# Peptide deformylase and a four-helix minibinder: changes across the interface

## The starting design and how it sits

The target is peptide deformylase from Candidatus Uhrbacteria, one of the enzymes that trim the formyl group from newly made bacterial proteins. The binder is an 81-residue helical minibinder. All structures and rankings described here are computed; none has been measured.

Target sequence: MILPIVTIPAALLRQQTKPLTKQELARKETQQLIDDMLETMPASHGIGLAAPQVNHSVRLTVIATDRKPLVVVNARIMQTSKDMENDEEGCLSIPGVYGTIPRHARIRVTFLDRKGKKITLRAQGLLARVFQHEIDHLDGILFVDRTNKFSTPITEEQRRTFVAHKNHNS

Starting design: MSTIERIKEIYEELIEIRDKINSLDSKEKFRLKNKMKRLIEELFEEIFKAIENEEEYEKLSKSERKVFKKAFKFIARFLFI

Folding the sequences together gives this model.
């Protein structure tokens, strides 16, 4: 099922997500959410989608690759490169806003796959950027928090939505 | 025409447009930017169709997978993260 995308200023986008236990991950409802997110991501023209963006406050994201999409449960960045790369980002939850965001060029990340198997992955380039963007969502961080360089005009109303619920509402 | 053949076709056309667009006047740039937008949307659809068909993906040759990876990297710059 294609799920509705949650947009700012919805408070859930600013919450810290709850990690899934392996028992919770194995539940039919969680596996259905994963399948729905895997369908919703390409239908929304996304290459990343975090569970808060579909109204679920769990530590789950899906990421498109040039092969099978990744299902990423309880992700944690273990290591980041010193060097950074600047590139443009947009977010399904912040329609009409694009910015230039510095991200670490390379990362080492750990997570569980959908079957609960531990994965350690070294990512670079686009994949590293998408992981950092999606993990930010899981921590209640939006890309507008990481830049003041926007390629589209930002209205006063939009600026108010950027800071809504930003503080300790997770 | 197979999905991979269509992907290659679109990707090659997009590269040709990219390589010449900065040397064109504003009117020609506008026309080609609109064509690029349509081609990018179609390329995205074909790529995700190919990804969904895991069995067909496994049948791709080494050179076909290389084209696919290049096409994916190219379109990702235009998609939401």
């Amino acid at each position: 099922m294609i799920l509705p995308i949650v947009t700012i200023p919805a408070a859930l986008l600013r919450q810290q997500t709850k990690p899934l236990t392996k028992q919770e991950l194995a539940r039919k409802e969680t596996q259905q959410l994963i399948d729905d997110m895997l369908e919703t991501m390409p239908a929304s023209h996304g290459i990343g989608l975090a569970a808060p963006q579909v109204n679920h406050s769990v530590r789950l994201t899906v990421i498109a690759t040039d092969r099978k999409p990744l299902v990423v449960v309880n992700a944690r960045i273990m290591q980041t490169s010193k060097d950074m790369e600047n590139d443009e980002e947009g977010c399904l939850s912040i329609p009409g806003v694009y910015g230039t965001i510095p991200r670490h060029a390379r990362i080492r990340v750990t997570f569980l796959d959908r079957k609960g198997k531990k994965i350690t992955l070294r990512a670079q380039g686009l994949l590293a950027r998408v992981f950092q963007h999606e993990i930010d969502h899981l921590d209640g961080i939006l890309f507008v928090d990481r830049t003041n360089k926007f390629s589209t005009p930002i209205t006063e109303e939009q600026r108010r939505t950027f800071v809504a619920h930003k503080n300790h509402n997770s | 025409m197979s999905t991979i053949e269509r992907i290659k076709e679109i990707y090659e056309e997009l590269i040709e447009i990219r390589d010449k667009i900065n040397s064109l006047d504003s009117k020609e740039k506008f026309r080609l930017k609109n064509k690029m937008k349509r081609l990018i949307e179609e390329l995205f659809e074909e790529i995700f169709k190919a990804i969904e068909n895991e069995e067909e993906y496994e049948k791709l040759s080494k050179s076909e997978r290389k084209v696919f990876k290049k096409a994916f990297k190219f379109i990702a710059r235009f998609l939401f993260i």

The starting design uses helices 2, 3 and 4 and a short C-terminal tail. On helix 2, Phe44 and Phe48 pack against target Pro42, with His45 and Ala64 close by. On helix 3, Glu54 forms a salt bridge with target Lys68, and Tyr57 packs on target Arg67. On helix 4, Phe72 lies over target Ala64, Thr65 and Asp66, while Ala76 touches target Leu126. The tail, Leu79-Phe80-Ile81, runs past target Ile47, Gly90, Cys91 and Leu92, and its last residue reaches target Arg129, Val130 and His133.

## Helix 2 and the tail

The first round makes Glu41His/Ile51Ala/Ile81Tyr, two changes on helix 2 and one at the end of the tail. The trio is predicted to bind better than the start and becomes the running best. Glu41 has no steady target contact, whereas His41 hydrogen-bonds to target His45. Ile51 only grazes the target, while Ala51 packs on Arg67 and gains a backbone hydrogen bond with Lys68. Tyr81 keeps all of Ile81's contacts and adds target Leu126. The larger aromatic side chain may help, but the round cannot divide credit among the three.

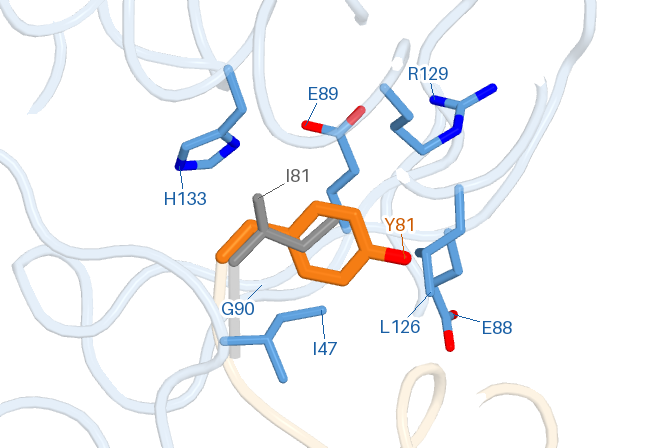
Close-up of Ile81Tyr, with the old side chain in gray, the new one in orange and target residues including Ile47, Arg129 and His133 in blue. The close-ups each come from a single predicted structure, whose polar contacts are dashed; some don't hold up in repeat predictions, and the text doesn't count them.

Next come Ala76Gln/Leu79Ser/Phe80Glu, one change on helix 4 and two in the tail. This version ranks far worse, so the running best stays. Gln76 still touches target Leu126, but Ser79 loses His45 and keeps only Ile47. Glu80 retains Phe80's contacts and even adds a hydrogen bond to target Tyr98. Lost contacts alone therefore do not explain the size of the drop; placing polar and charged groups on a largely nonpolar surface may contribute.

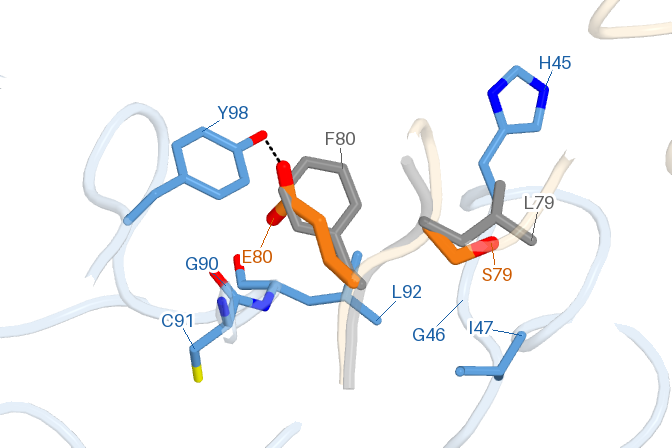
Close-up of Phe80Glu and Leu79Ser near target His45, Ile47, Cys91, Leu92 and Tyr98.

Phe44Thr is tested alone on helix 2. Its predicted affinity is lower, and the change is not kept. Phe44 packs on target Pro42, His45, Gly46, Ile47 and Ala64; Thr44 makes only slight contact with His45. The likely reason is size, since threonine is too small to cover the same patch. Neighbouring Phe48 also loses target Met41 and Pro69.

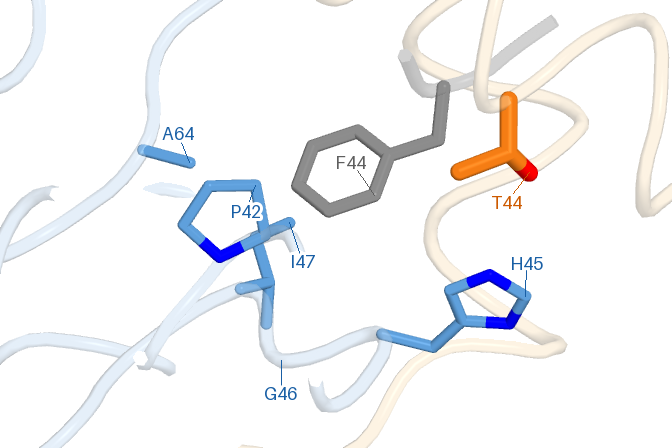
Close-up of Phe44Thr near target Pro42, His45, Gly46, Ile47 and Ala64.

## Helix 4 and the tail

Phe72Tyr/Leu79Asn/Tyr81Asn changes one helix 4 residue and two tail residues. It is far less likely to bind, by the model, and the running best is unchanged. No trustworthy placement emerges for this variant, so its contacts cannot be read. In the running best, all three positions rest on target Ile47, and asparagine is a more polar partner for it than leucine or tyrosine. That may matter, though the changes cannot be separated.

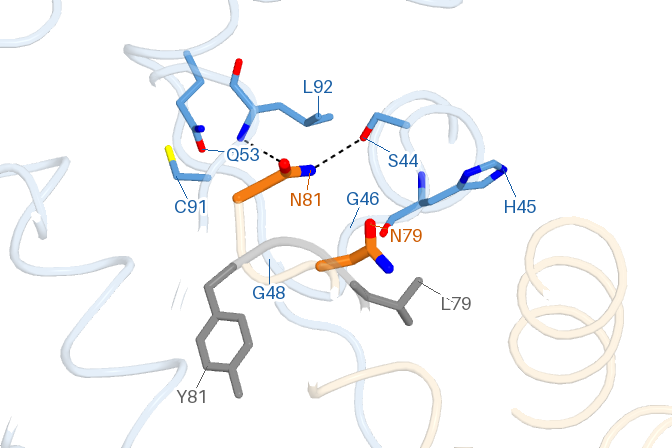
Close-up of Tyr81Asn and Leu79Asn near target His45, Gly46, Gln53, Cys91 and Leu92.

The following round combines Phe44Asn/Ala76Glu/Phe80Ile. It ranks worse than the running best, which is retained. Asn44 keeps only faint contact with target Pro42 and His45. Glu76 still touches Leu126, and Ile80 holds its backbone hydrogen bonds with His45 and Ile47 but loses Gly90 and Tyr98. Glu54 regains its salt bridge with target Lys68, without rescuing the ranking. A small polar residue at 44 is a plausible weakness, as with threonine, but the other two changes may share the cost.

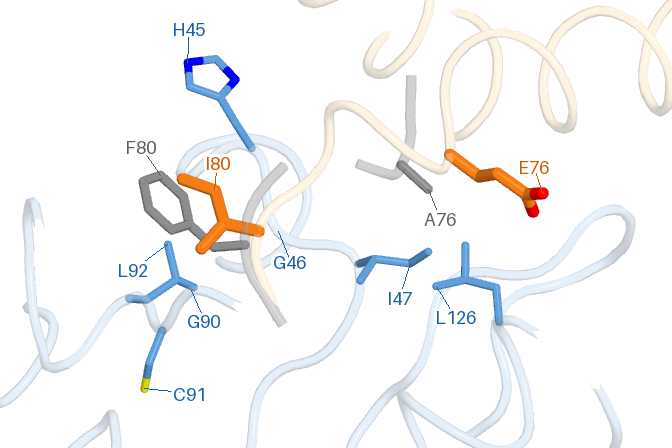
Close-up of Phe80Ile and Ala76Glu near target His45, Ile47, Cys91, Leu92 and Leu126.

Phe72Asp, on helix 4, is a single change. It is predicted to weaken binding greatly and is dropped. Phe72 packs on target Ile47, Ala64, Thr65, Asp66 and Leu126; with Asp72, the model finds no dependable pose. A negative charge beside target Asp66, in place of a large aromatic ring, is a reasonable explanation.

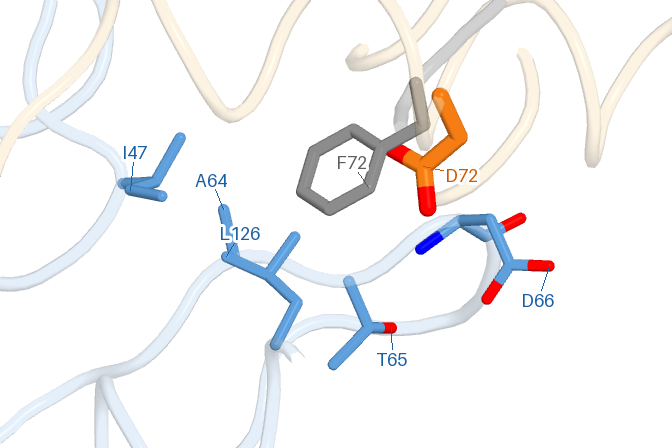
Close-up of Phe72Asp, laid onto the earlier design's pose, near target Ile47, Ala64, Thr65, Asp66 and Leu126.

Phe44Met/Phe80Pro/Tyr81Met spans helix 2 and the tail. It ranks level with the running best, which is kept. Met44 still covers target Pro42, His45 and Gly46, though not Ile47 or Ala64. Pro80 stays against Gly90, Cys91 and Leu92 but has one backbone hydrogen bond, with Ile47, where Phe80 has two. Met81 loses only Leu126. All three replacements are nonpolar, which may be why most of the packing survives; any gains and losses among them remain hidden.

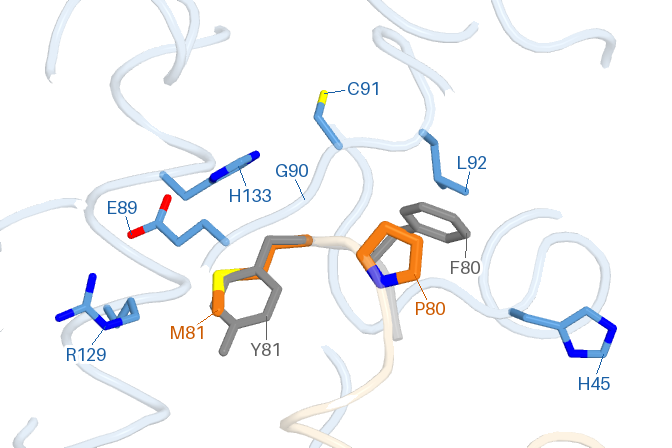
Close-up of Tyr81Met and Phe80Pro near target His45, Gly90, Cys91, Leu92, Arg129 and His133.

Phe72Tyr now appears by itself. It is predicted to bind worse, and Phe72 remains. Tyr72's side chain hydrogen-bonds to the backbone of target Ala64 and still packs on Thr65 and Asp66, but contact with Ile47 and Leu126 disappears. The new polar bond apparently does not repay the lost nonpolar packing.

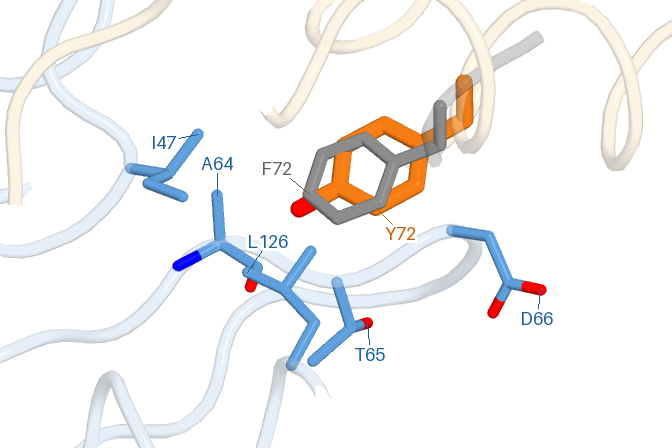
Close-up of Phe72Tyr near target Ile47, Ala64, Thr65, Asp66 and Leu126.

## The Arg67 edge, helix 4 and the tail

Ala51Asp places an acid on helix 2 beside target Arg67. Predicted affinity is far lower, and Ala51 stays. On paper the contacts look attractive: Asp51 forms a salt bridge with Arg67 and packs on Lys68, although the backbone hydrogen bond with Lys68 is gone. These contacts do not explain so large a drop, and they show that an added salt bridge need not improve a ranking.

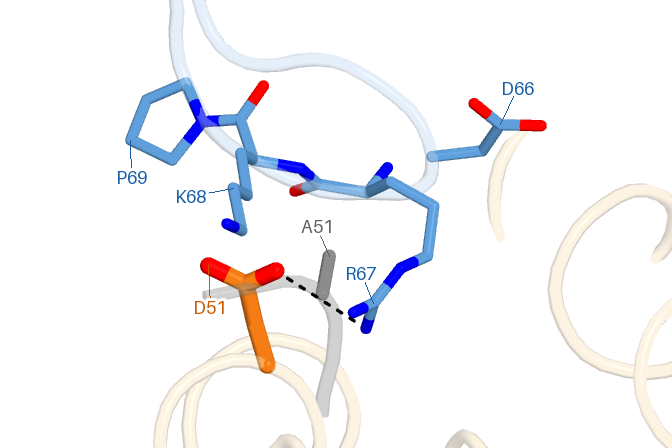
Close-up of Ala51Asp near target Asp66, Arg67, Lys68 and Pro69.

Phe68His/Phe72Arg/Tyr81Ser changes two helix 4 residues and the end of the tail. The combination ranks far worse and is set aside. Again there is no reliable pose from which to read contacts. Phe68 only brushes target Asp66 beforehand, whereas Phe72 and Tyr81 pack widely. Losing both large aromatic side chains at once may be the main problem, but the round cannot apportion the blame.

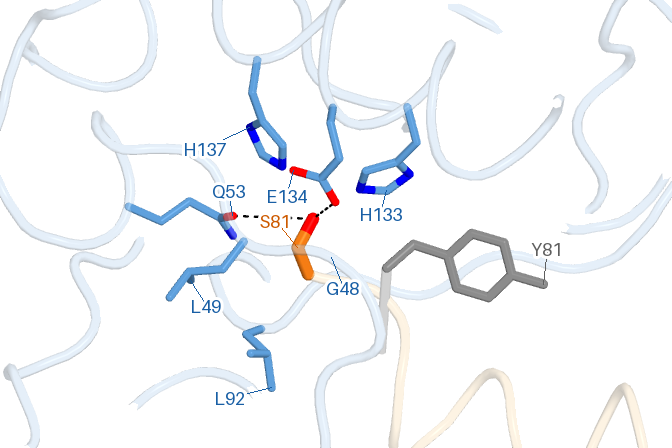
Close-up of Tyr81Ser near target Gln53, Leu92, His133, Glu134 and His137.

Phe80Pro is now made alone in the tail. It is predicted to strengthen binding, and Pro80 is carried forward in a new running best. Pro80 packs on target Gly90, Cys91 and Leu92 and keeps the backbone hydrogen bond with Ile47, while losing the one with His45 and the contact with Tyr98. Elsewhere, Glu45 now hydrogen-bonds to target His45, and Tyr81 gains a backbone hydrogen bond with Leu92. The mixed contact changes do not settle why it ranks higher. Since the earlier trio containing Phe80Pro only ties, its changes at 44 and 81 probably offset some benefit.

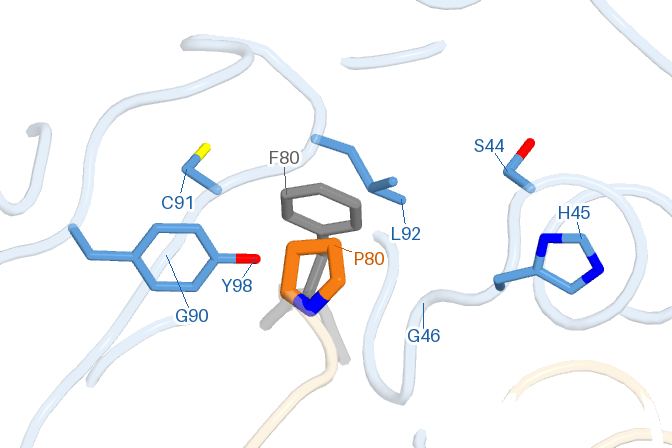
Close-up of Phe80Pro near target His45, Gly46, Gly90, Cys91, Leu92 and Tyr98.

## Helices 2 to 4 around Arg67 and Ala64

Ala51Ile/Tyr57Arg/Tyr81Met touches helix 2, helix 3 and the tail. It is less likely to bind, by the model, than the running best, which stands. Ile51 gains contact with target Asp66 and Lys68, and Met81 keeps Tyr81's packing but loses the backbone hydrogen bond with Leu92. Arg57 has no steady contact, and Glu58 loses its salt bridge with target Arg67. Another positive charge near Arg67 is a likely liability, though not an isolated one.

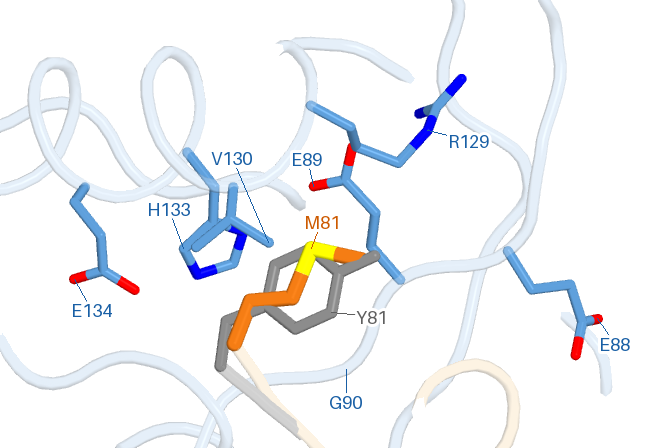
Close-up of Tyr81Met near target Glu89, Gly90, Arg129, Val130 and His133.

Glu52Tyr is a single change on helix 2. It ranks worse and is not adopted. Glu52 lies loosely by target Lys68 and Pro69; Tyr52 packs on Leu38 instead. Giving up a negative charge near Lys68 may outweigh the new packing.

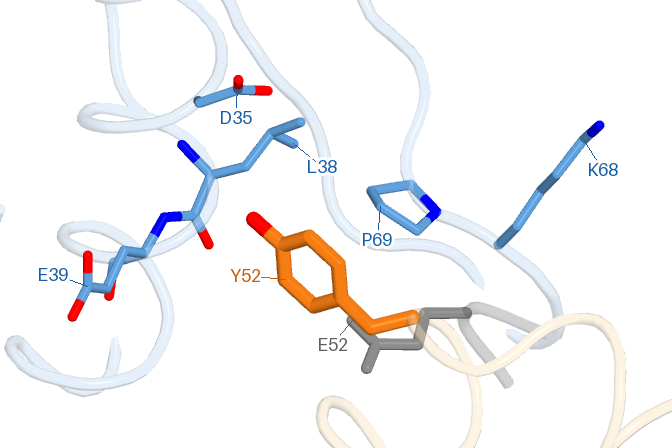
Close-up of Glu52Tyr near target Leu38, Glu39, Lys68 and Pro69.

Phe48Arg, also on helix 2, is tested alone. It is predicted to weaken binding, so Phe48 stays. Phe48 packs on target Met41, Pro42, Ala64 and Pro69, but Arg48 keeps only Pro42. A charged side chain suits this mostly nonpolar patch poorly. The hydrogen bonds from His41 and Glu45 to target His45 also vanish, and a new salt bridge between Lys69 and target Asp66 does not make up the difference.

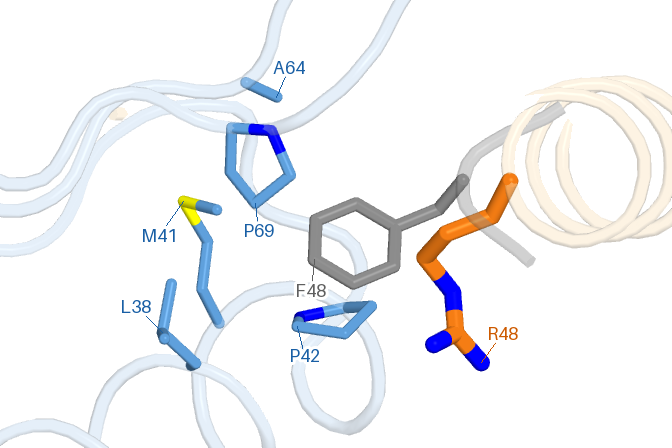
Close-up of Phe48Arg near target Leu38, Met41, Pro42, Ala64 and Pro69.

Ala76Phe puts a large ring on helix 4. Its predicted affinity is far lower, and the running best keeps alanine. Ala76 lightly touches target Ile47 and Leu126; Phe76 packs on the same two residues more fully. Meanwhile Phe72 loses Ile47 and Lys69 loses Asp66. The bulkier side chain probably disturbs its neighbours more than it helps.

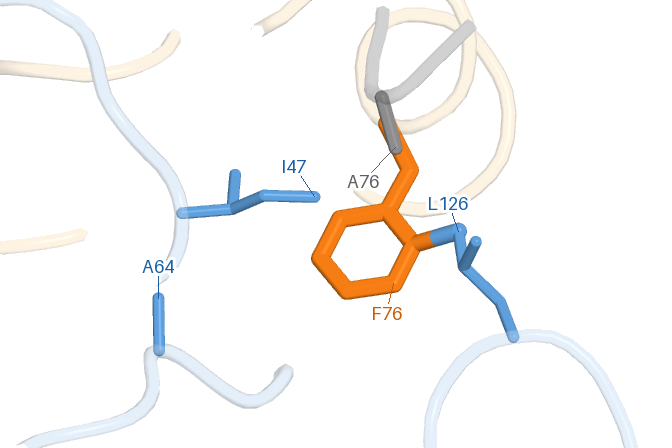
Close-up of Ala76Phe near target Ile47, Ala64 and Leu126.

Leu24Ala/Ala51Ile/Glu52Tyr joins a loop change to two on helix 2. It ranks worse, leaving the running best as it was. Position 24 has no steady target contact before or after. Ile51 packs on target Asp66 and Arg67, and Tyr52 on Leu38 and Pro69, while Phe48 loses Ala64. Glu52Tyr is unfavorable alone, so it probably contributes here; the share of the other two is unclear.

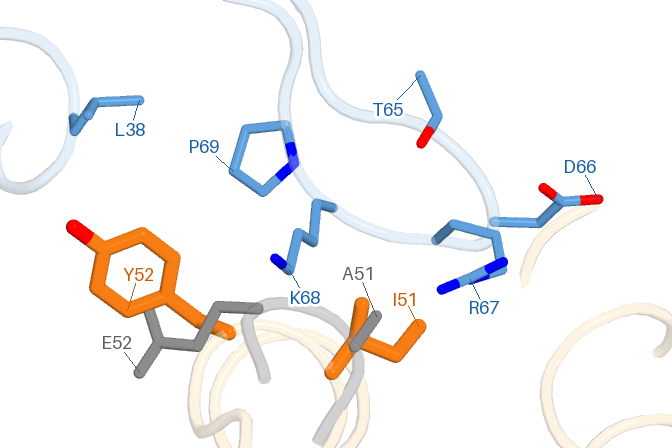
Close-up of Ala51Ile and Glu52Tyr near target Leu38, Asp66, Arg67, Lys68 and Pro69.

## The final design and what this target wants

The overall best is the design carrying Glu41His/Ile51Ala/Phe80Pro/Ile81Tyr, predicted to bind far better than the start.

Final design: MSTIERIKEIYEELIEIRDKINSLDSKEKFRLKNKMKRLIHELFEEIFKAAENEEEYEKLSKSERKVFKKAFKFIARFLPY

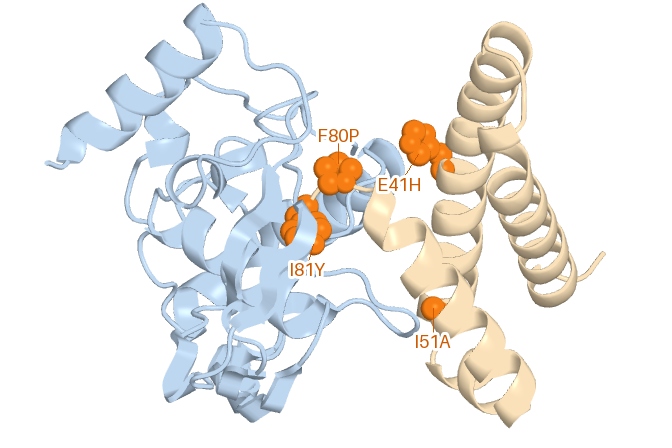
The whole final complex, with the target in pale blue, the binder in pale orange and the side chains that differ from the start as orange spheres.

The predictions favor large nonpolar side chains at binder positions 44, 48 and 72, facing target Pro42, His45, Ile47 and Ala64. Phenylalanine is the best choice tried at each. Thr44, Arg48, Tyr72 and Asp72 all rank worse as single changes, so small, polar or charged replacements are best avoided there. Methionine at 44 appears only in a mixed round that ties.

In the tail, proline at 80 has the clearest support, because it ranks better alone. Tyrosine at 81 belongs to the best design, with broad contact from target Ile47 to His133, but no round isolates it. Asparagine and serine there occur only in combinations that rank far worse. Leucine at 79 keeps contact with Ile47; its polar replacements are likewise tested only in company.

Size matters at the smaller contacts. Position 76 favors alanine over phenylalanine, and position 51 favors alanine over aspartate. Isoleucine at 51 ranks worse only alongside other changes, so its own effect is open. Glutamate at 52 is preferred to tyrosine.

Around target Arg67 and Lys68, the modelled interface keeps acidic Glu58 and aromatic Tyr57, and extra positive charge looks unwise. Yet Ala51Asp is a caution: opposite charges alone do not ensure a better prediction. The predictions favor keeping the nonpolar core first, then adding polar contacts at its rim, such as His41 and Glu45 with target His45.